# A nanobody against a helix-turn-helix transcriptional regulator

A lone cysteine sits on a helix of the target, a helix-turn-helix transcriptional regulator from Hyphomicrobiales. Around it lies a mostly helical site that mixes nonpolar, polar and charged side chains.

Target sequence: MNDQTPFAAQSTGYGSLNINAAETASYLKLIANERRLMILCLLAAKGEATVSFLSQSISLGQSAMSQHLARLRADNLVDFRKDGQMAFYRIADERVEELLLKLQDIFTG

The binder is a 115-residue nanobody, numbered sequentially along its chain rather than by an antibody scheme.

Starting sequence: QVQLQESGGGLVQPGGSLRLSCAASGSISGAVMLGWYRQPPGKQREWVATIPFGAFPSYADSVKGRFAISRDNAKNTVYLQMNDLKPEDTAVYYCNALFIRGDSWGQGTQVTVSS

All structures and outcomes here are computed predictions about the interface, not measurements. Each trial makes one or more replacements in the incumbent, the best design so far.

## CDR1 and CDR2 around target L42 and S57

Trial 1 makes M33F in CDR1, where the methionine rests against target L42 and S57. The replacement seems unfavorable to predicted binding, and M33 stays. The variant cannot be placed on the target with confidence, so it is only a guess that a rigid ring fits less well than a flexible chain.

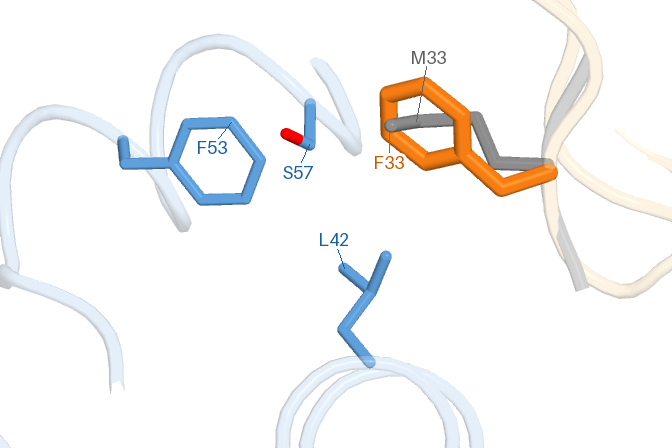
M33F beside target L42, F53 and S57, with the old side chain gray, the new one orange and target residues blue. Each close-up shows one of several predicted models, with close polar atoms joined by dashes; only those that persist from model to model count as bonds in the text.

Trial 2 makes S58T in CDR2, where the serine hydrogen-bonds to target S59 and the backbone of Q56. The modelled binder becomes neither appreciably tighter nor weaker, and S58 stays. Threonine only grazes target Q56, S57 and S59, which suggests that the serine's bonds contribute little.

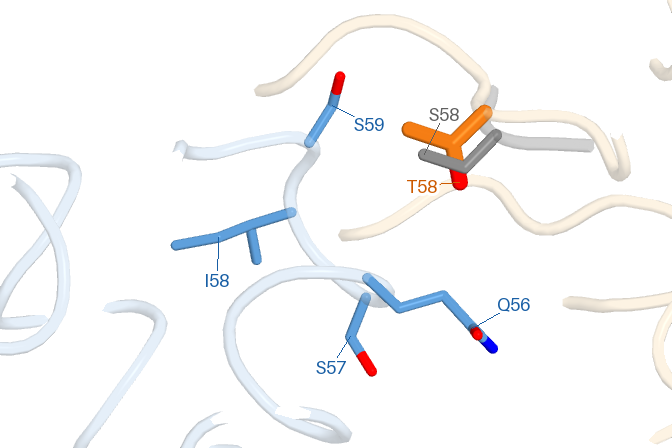
S58T with target Q56, S57, I58 and S59.

Trial 3 combines V32M in CDR1 with G54A in CDR2. The valine contacts target C41 and L42, while the glycine hardly reaches target E34. The variant shows poorer predicted binding and is set aside. In a shifted pose, M32 meets target C41 and L100, and A54 meets target F107, while binder M33, P52 and L98 lose target S57, I58 and K46, respectively. Added bulk may displace the binder, but neither replacement can be blamed alone.

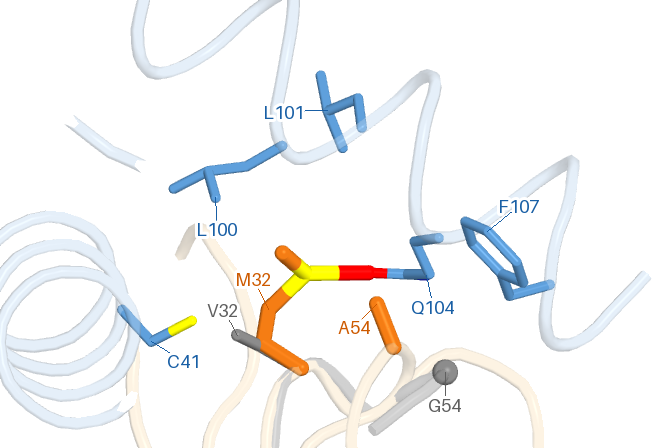
V32M and G54A with target C41, L100 and F107, the old binder overlaid on the new pose.

## CDR3 beside target A45

Trial 4 makes F99G, removing a ring that only brushes target A45. Computed binding drops, and F99 stays. Glycine is just as marginal a contact, but binder R101 loses its salt bridge to target E97 and binder M33 leaves target S57, despite a new backbone hydrogen bond from binder G30 to target Q104. The ring may help hold CDR3 in shape.

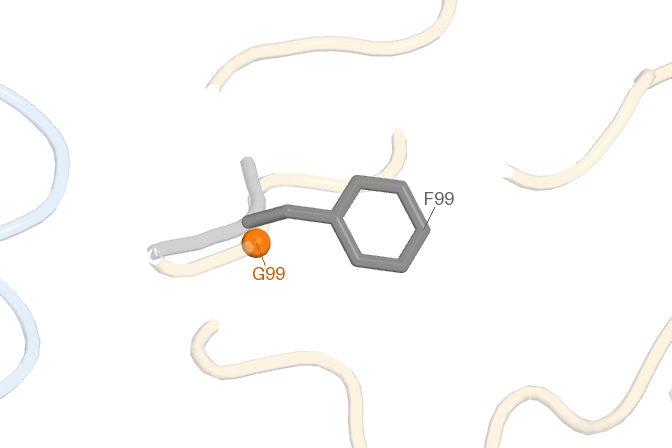
F99G, with no target residue near enough to be drawn.

Trial 5 makes L98F, where the leucine lies against target A45 and K46. Predicted affinity is diminished relative to the incumbent, which stands. No reliable pose emerges to explain this, though the ring may be too large for a spot so close to the helix.

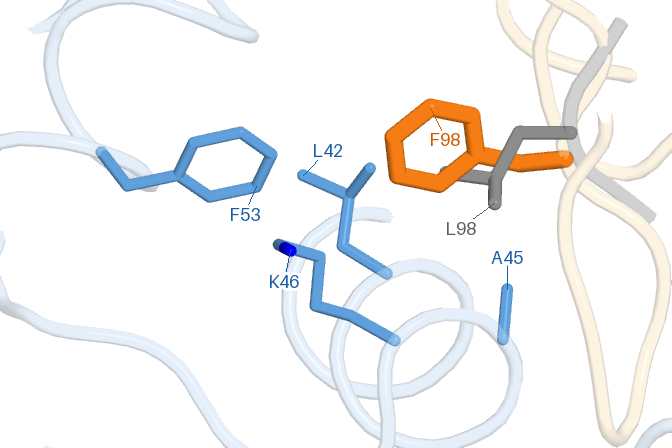
L98F with target L42, A45, K46 and F53.

## CDR2 at target S59

Trial 6 makes S58N, again replacing the serine that bonds to target Q56 and S59. The expectation is that binding is about unchanged, so S58 stays. Asparagine keeps a hydrogen bond to target S59 and takes the backbone of S57 in place of Q56. One small polar group apparently serves about as well as another.

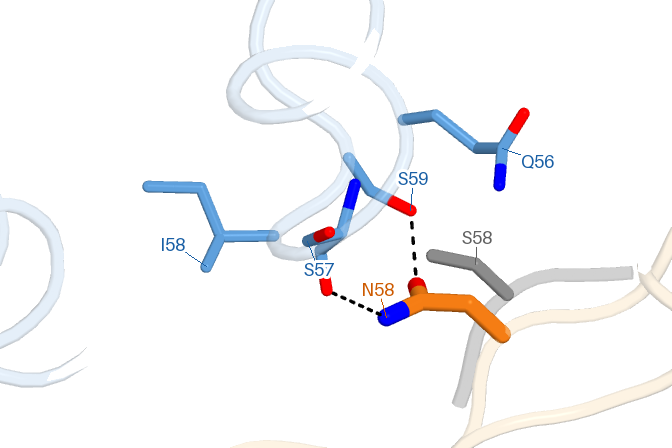
S58N with target Q56, S57, I58 and S59.

## CDR1 and CDR3 along the target's C-terminal helix

Trial 7 makes S29W in CDR1, where the serine skims target T108. Placed in the incumbent, tryptophan appears unfavorable to modelled binding and is not kept. It reaches target F107, but binder M33 loses target L42. The new contact at the edge may come at the expense of packing nearer the center.

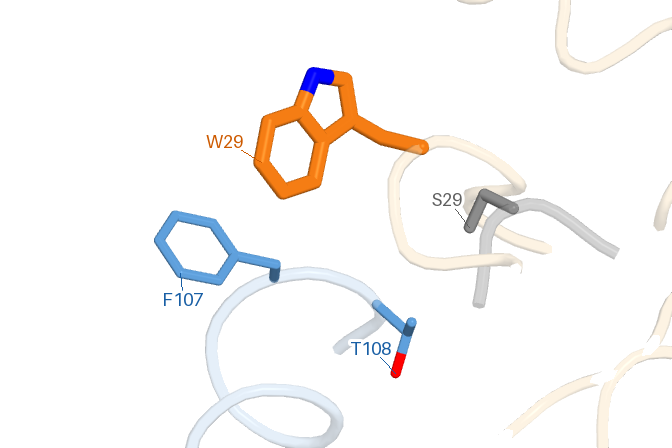
S29W with target F107 and T108.

Trial 8 makes G30F, where the glycine lightly touches target Q104 and T108. With this replacement the binder is predicted to be weaker, and the incumbent stands. The ring settles against target L37 and L103. Other contacts form too, but binder M33 loses target L42 and S57, and binder W47 loses target Q56. Accommodating the ring seems to cost more than it returns.

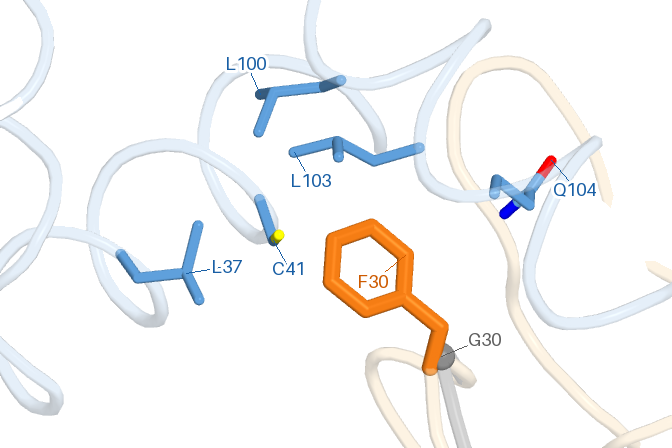
G30F with target L37, L103 and Q104, the old binder overlaid on the new pose.

Trial 9 makes G30R at the same glycine near target Q104 and T108. The variant shows better predicted binding and becomes the incumbent. R30 lies along target Q104 and D105, with a backbone hydrogen bond to the former and a salt bridge to the latter, although binder P52 loses target I58. A long, positive side chain probably suits this polar, acidic edge.

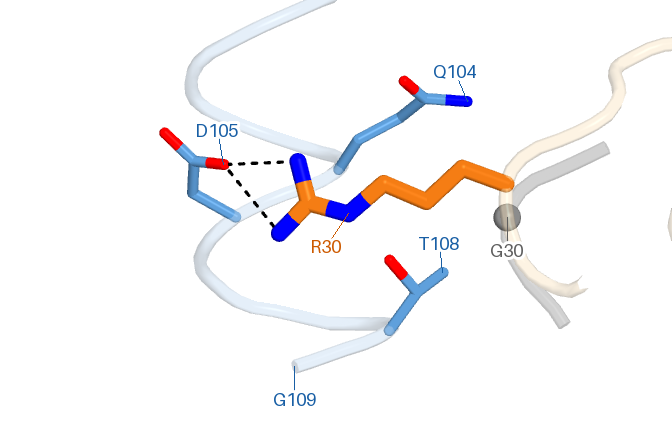
G30R with target Q104, D105 and T108.

Trial 10 makes I100L in CDR3, where the isoleucine now contacts target A44, L100 and L101. Computed binding stays about level, and I100 remains. The leucine keeps target L100 and L101 and exchanges A44 for C41 and Q104. In this pose the patch seems to accept either aliphatic shape.

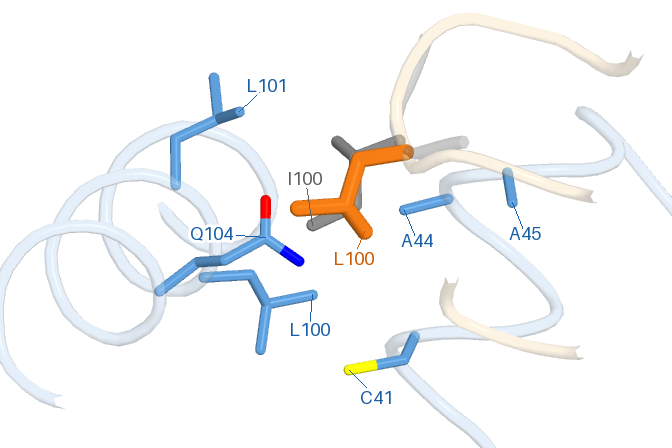
Binder I100L with target C41, A44, L100, L101 and Q104.

Trial 11 makes R30H, replacing the arginine that engages target Q104 and D105. Predicted affinity falls below the incumbent's, and R30 stays. Histidine touches target Q104 and T108 but makes neither the salt bridge nor the backbone bond. It is shorter and mostly uncharged, which supports the idea that this position benefits from reach and charge.

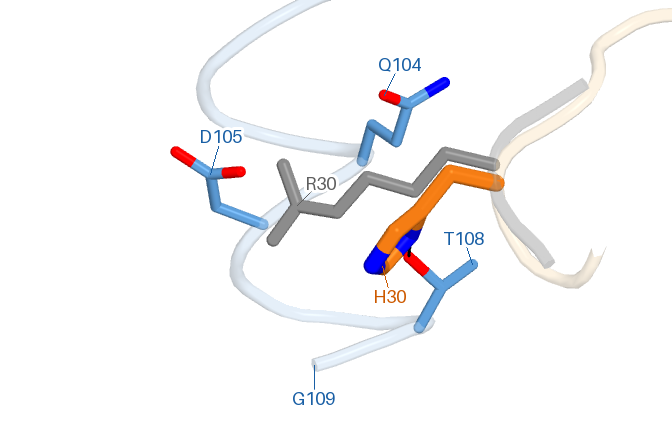
R30H with target Q104, D105 and T108.

## CDR2 and CDR3 from target M38 to K46

Trial 12 makes F99Y at the CDR3 ring that grazes target A45. This is expected to leave binding essentially unchanged, and F99 stays. Tyrosine likewise makes little contact. Its tolerance, set against the loss with glycine, fits a role for the ring in supporting the loop.

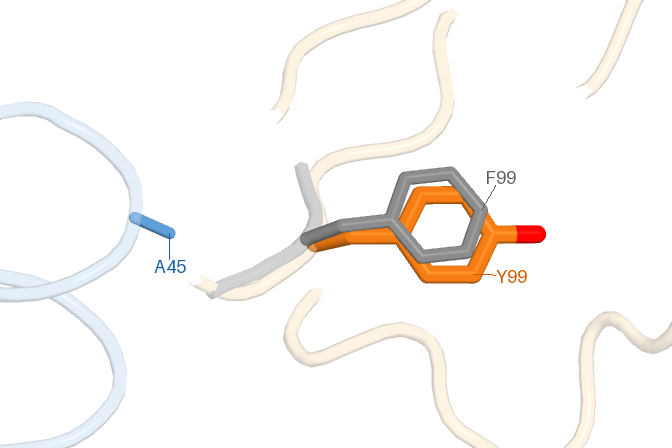
F99Y with target A45.

Trial 13 combines P52L in CDR2 with D103E in CDR3. The proline scarcely reaches target M38 and S57, and the aspartate has no persistent target partner. The pair appears favorable to predicted binding, and both replacements enter the incumbent. L52 nestles against target M38, L42 and I58, while E103 forms a salt bridge with target K46. Leucine plausibly fills nonpolar space and glutamate's extra methylene plausibly brings its charge within reach, but their shares cannot be separated.

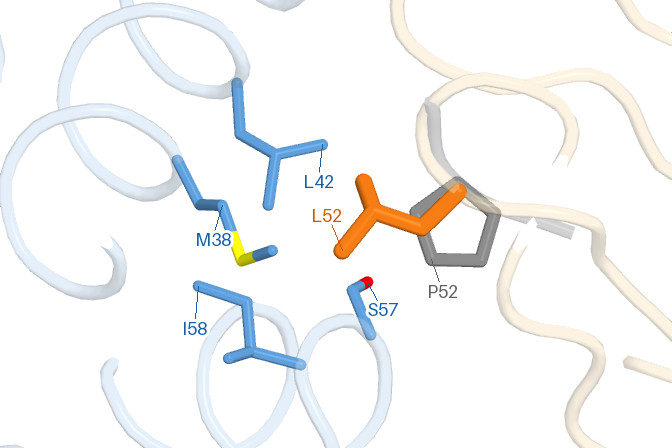
P52L with target M38, L42, S57 and I58.

Trial 14 makes F53L in the binder's CDR2, where the ring rests on target M38 and C41. The modelled binder ends up about as tight as before, and the phenylalanine stays. Leucine reaches the same residues, so aromaticity seems unnecessary in this pose.

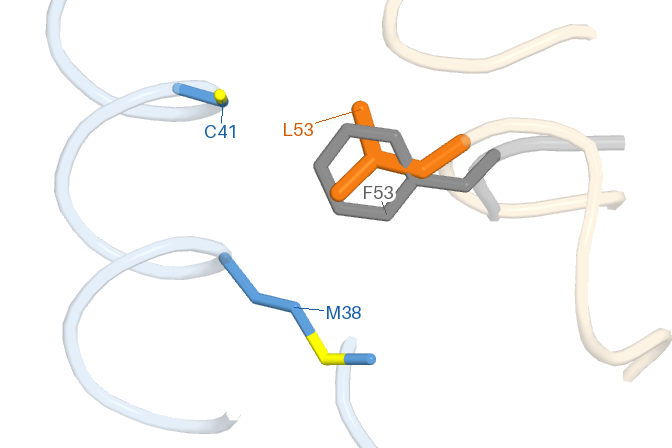
Binder F53L with target M38 and C41.

Trial 15 combines L52S and I100Q. The leucine contacts target M38, L42 and I58, and the isoleucine contacts target A44, L100, L101 and Q104. The variant shows far poorer predicted binding and is discarded. The pose shifts, S52 only brushes target M38, and Q100 keeps just target L101. Binder R101 also loses its backbone bond to target A44 and its salt bridge to E97. Polar groups probably suit these nonpolar patches badly, though either replacement could account for most of the loss.

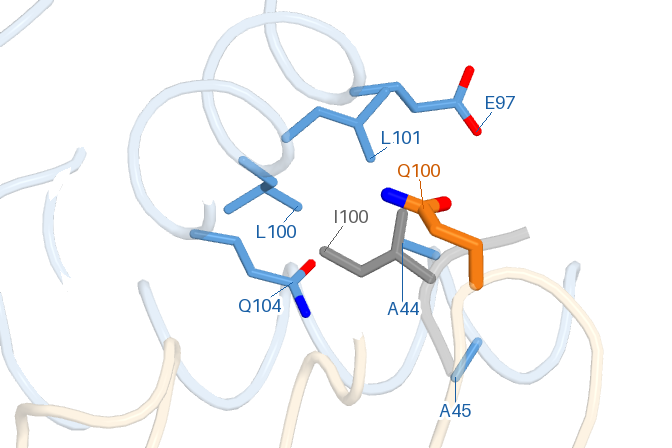
I100Q with target A44, E97, L100, L101 and Q104.

Trial 16 makes F53V, again replacing the binder ring on target M38 and C41. Computed binding holds roughly level, and the incumbent stands. Valine retains only a faint touch on target M38, suggesting that this position contributes little in the current pose.

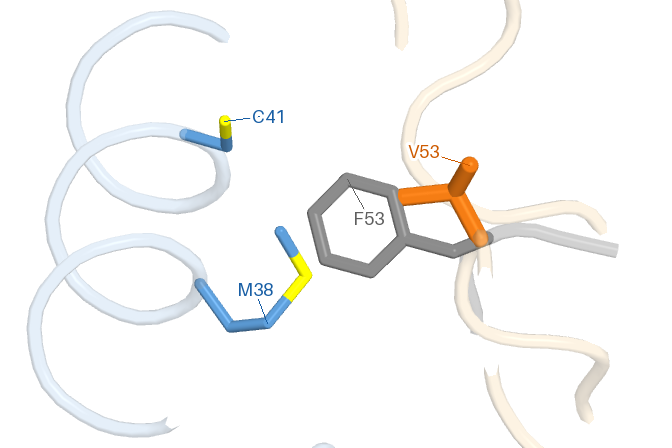
Binder F53V with target M38 and C41.

## Around target C41 and L100

Trial 17 makes V32I in CDR1, where the valine contacts target C41, L42 and A45. Predicted affinity improves, and the variant becomes the incumbent. The pose shifts, leaving I32 against target C41 alone. Binder M33 gains target M38 and C41 while leaving target F53, and the backbone bond to target Q104 passes from binder R30 to S29. Since I32 itself gains no partner, the benefit may come from reseating the binder.

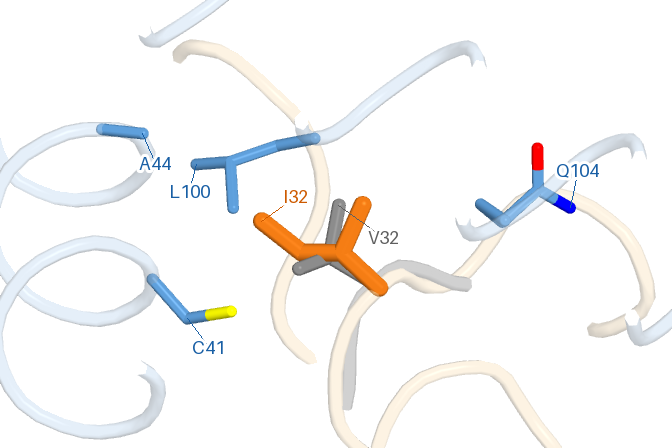
V32I with target C41, A44, L100 and Q104, the old binder overlaid on the new pose.

Trial 18 makes I100L in this incumbent, where the isoleucine contacts target E97, L100 and L101. The prediction is that it weakens binding, and I100 stays. The leucine meets target C41, L100, L101 and Q104, as in trial 10, and the pose differs from the incumbent's. Leucine may fail to support the arrangement reached with I32, which would explain why a once neutral replacement now carries a cost.

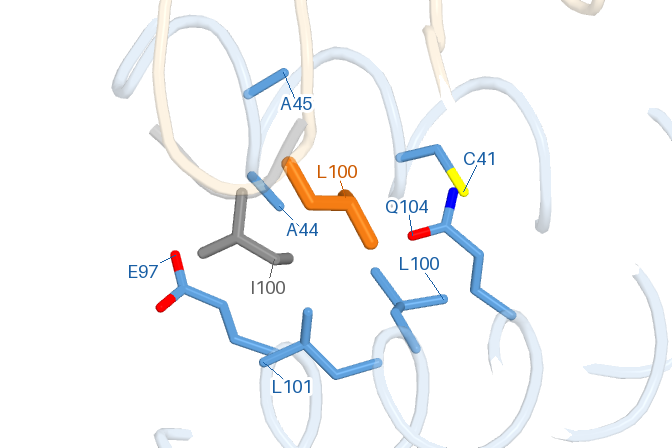
Binder I100L with target C41, E97, L100, L101 and Q104.

## The whole interface

The best design is the incumbent from trial 17, carrying G30R, V32I, P52L and D103E. Its predicted binding is far better than the starting design's, and its interface is modelled with confidence.

Final sequence: QVQLQESGGGLVQPGGSLRLSCAASGSISRAIMLGWYRQPPGKQREWVATILFGAFPSYADSVKGRFAISRDNAKNTVYLQMNDLKPEDTAVYYCNALFIRGESWGQGTQVTVSS

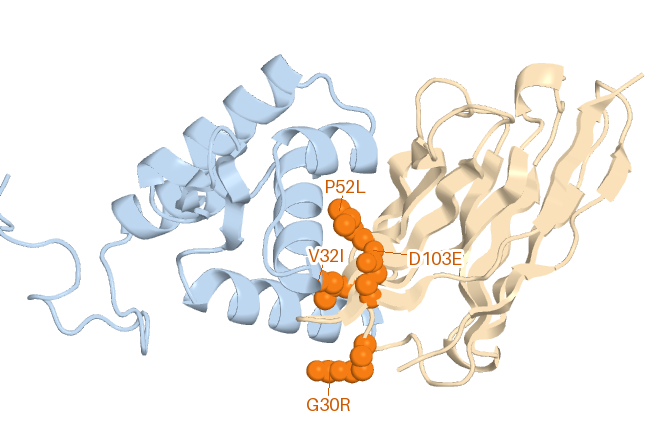
The final complex, with the target pale blue, the binder pale orange and side chains that differ from the start as orange spheres.

The predictions favor a nonpolar center of moderately sized side chains. Binder I32, M33 and L52 together cover target M38 and C41, binder L98 covers target L42 and A45, and binder I100 lies on target L100 and L101. Isoleucine is the preferred residue among those tried at binder positions 32 and 100.

Around that center they favor long, complementary charges: binder R30 for target D105, binder R101 for target E97, and binder E103 for target K46, the last introduced only together with L52. Backbone hydrogen bonds tie binder S29 to target Q104 and T108, and binder R101 and G102 to target A44 and A45. The framework joins in, with binder Y37, Q44 and R45 at target Q56 and S57, and binder W47 on target R35, M38 and I58.

Binder positions 53 and 58 tolerate the replacements tried, and position 99 accepts either phenylalanine or tyrosine, but those results predate the shift in pose. Binder F53 ends up in a broad patch that includes target L37, L103 and F107, and binder S58 now bonds to target E34, so that tolerance may not carry over.

The predictions disfavor the aromatic replacements tried at binder positions 29, 30, 33 and 98, glycine at 99, and V32M paired with G54A. Most of all, they disfavor making positions 52 and 100 polar together.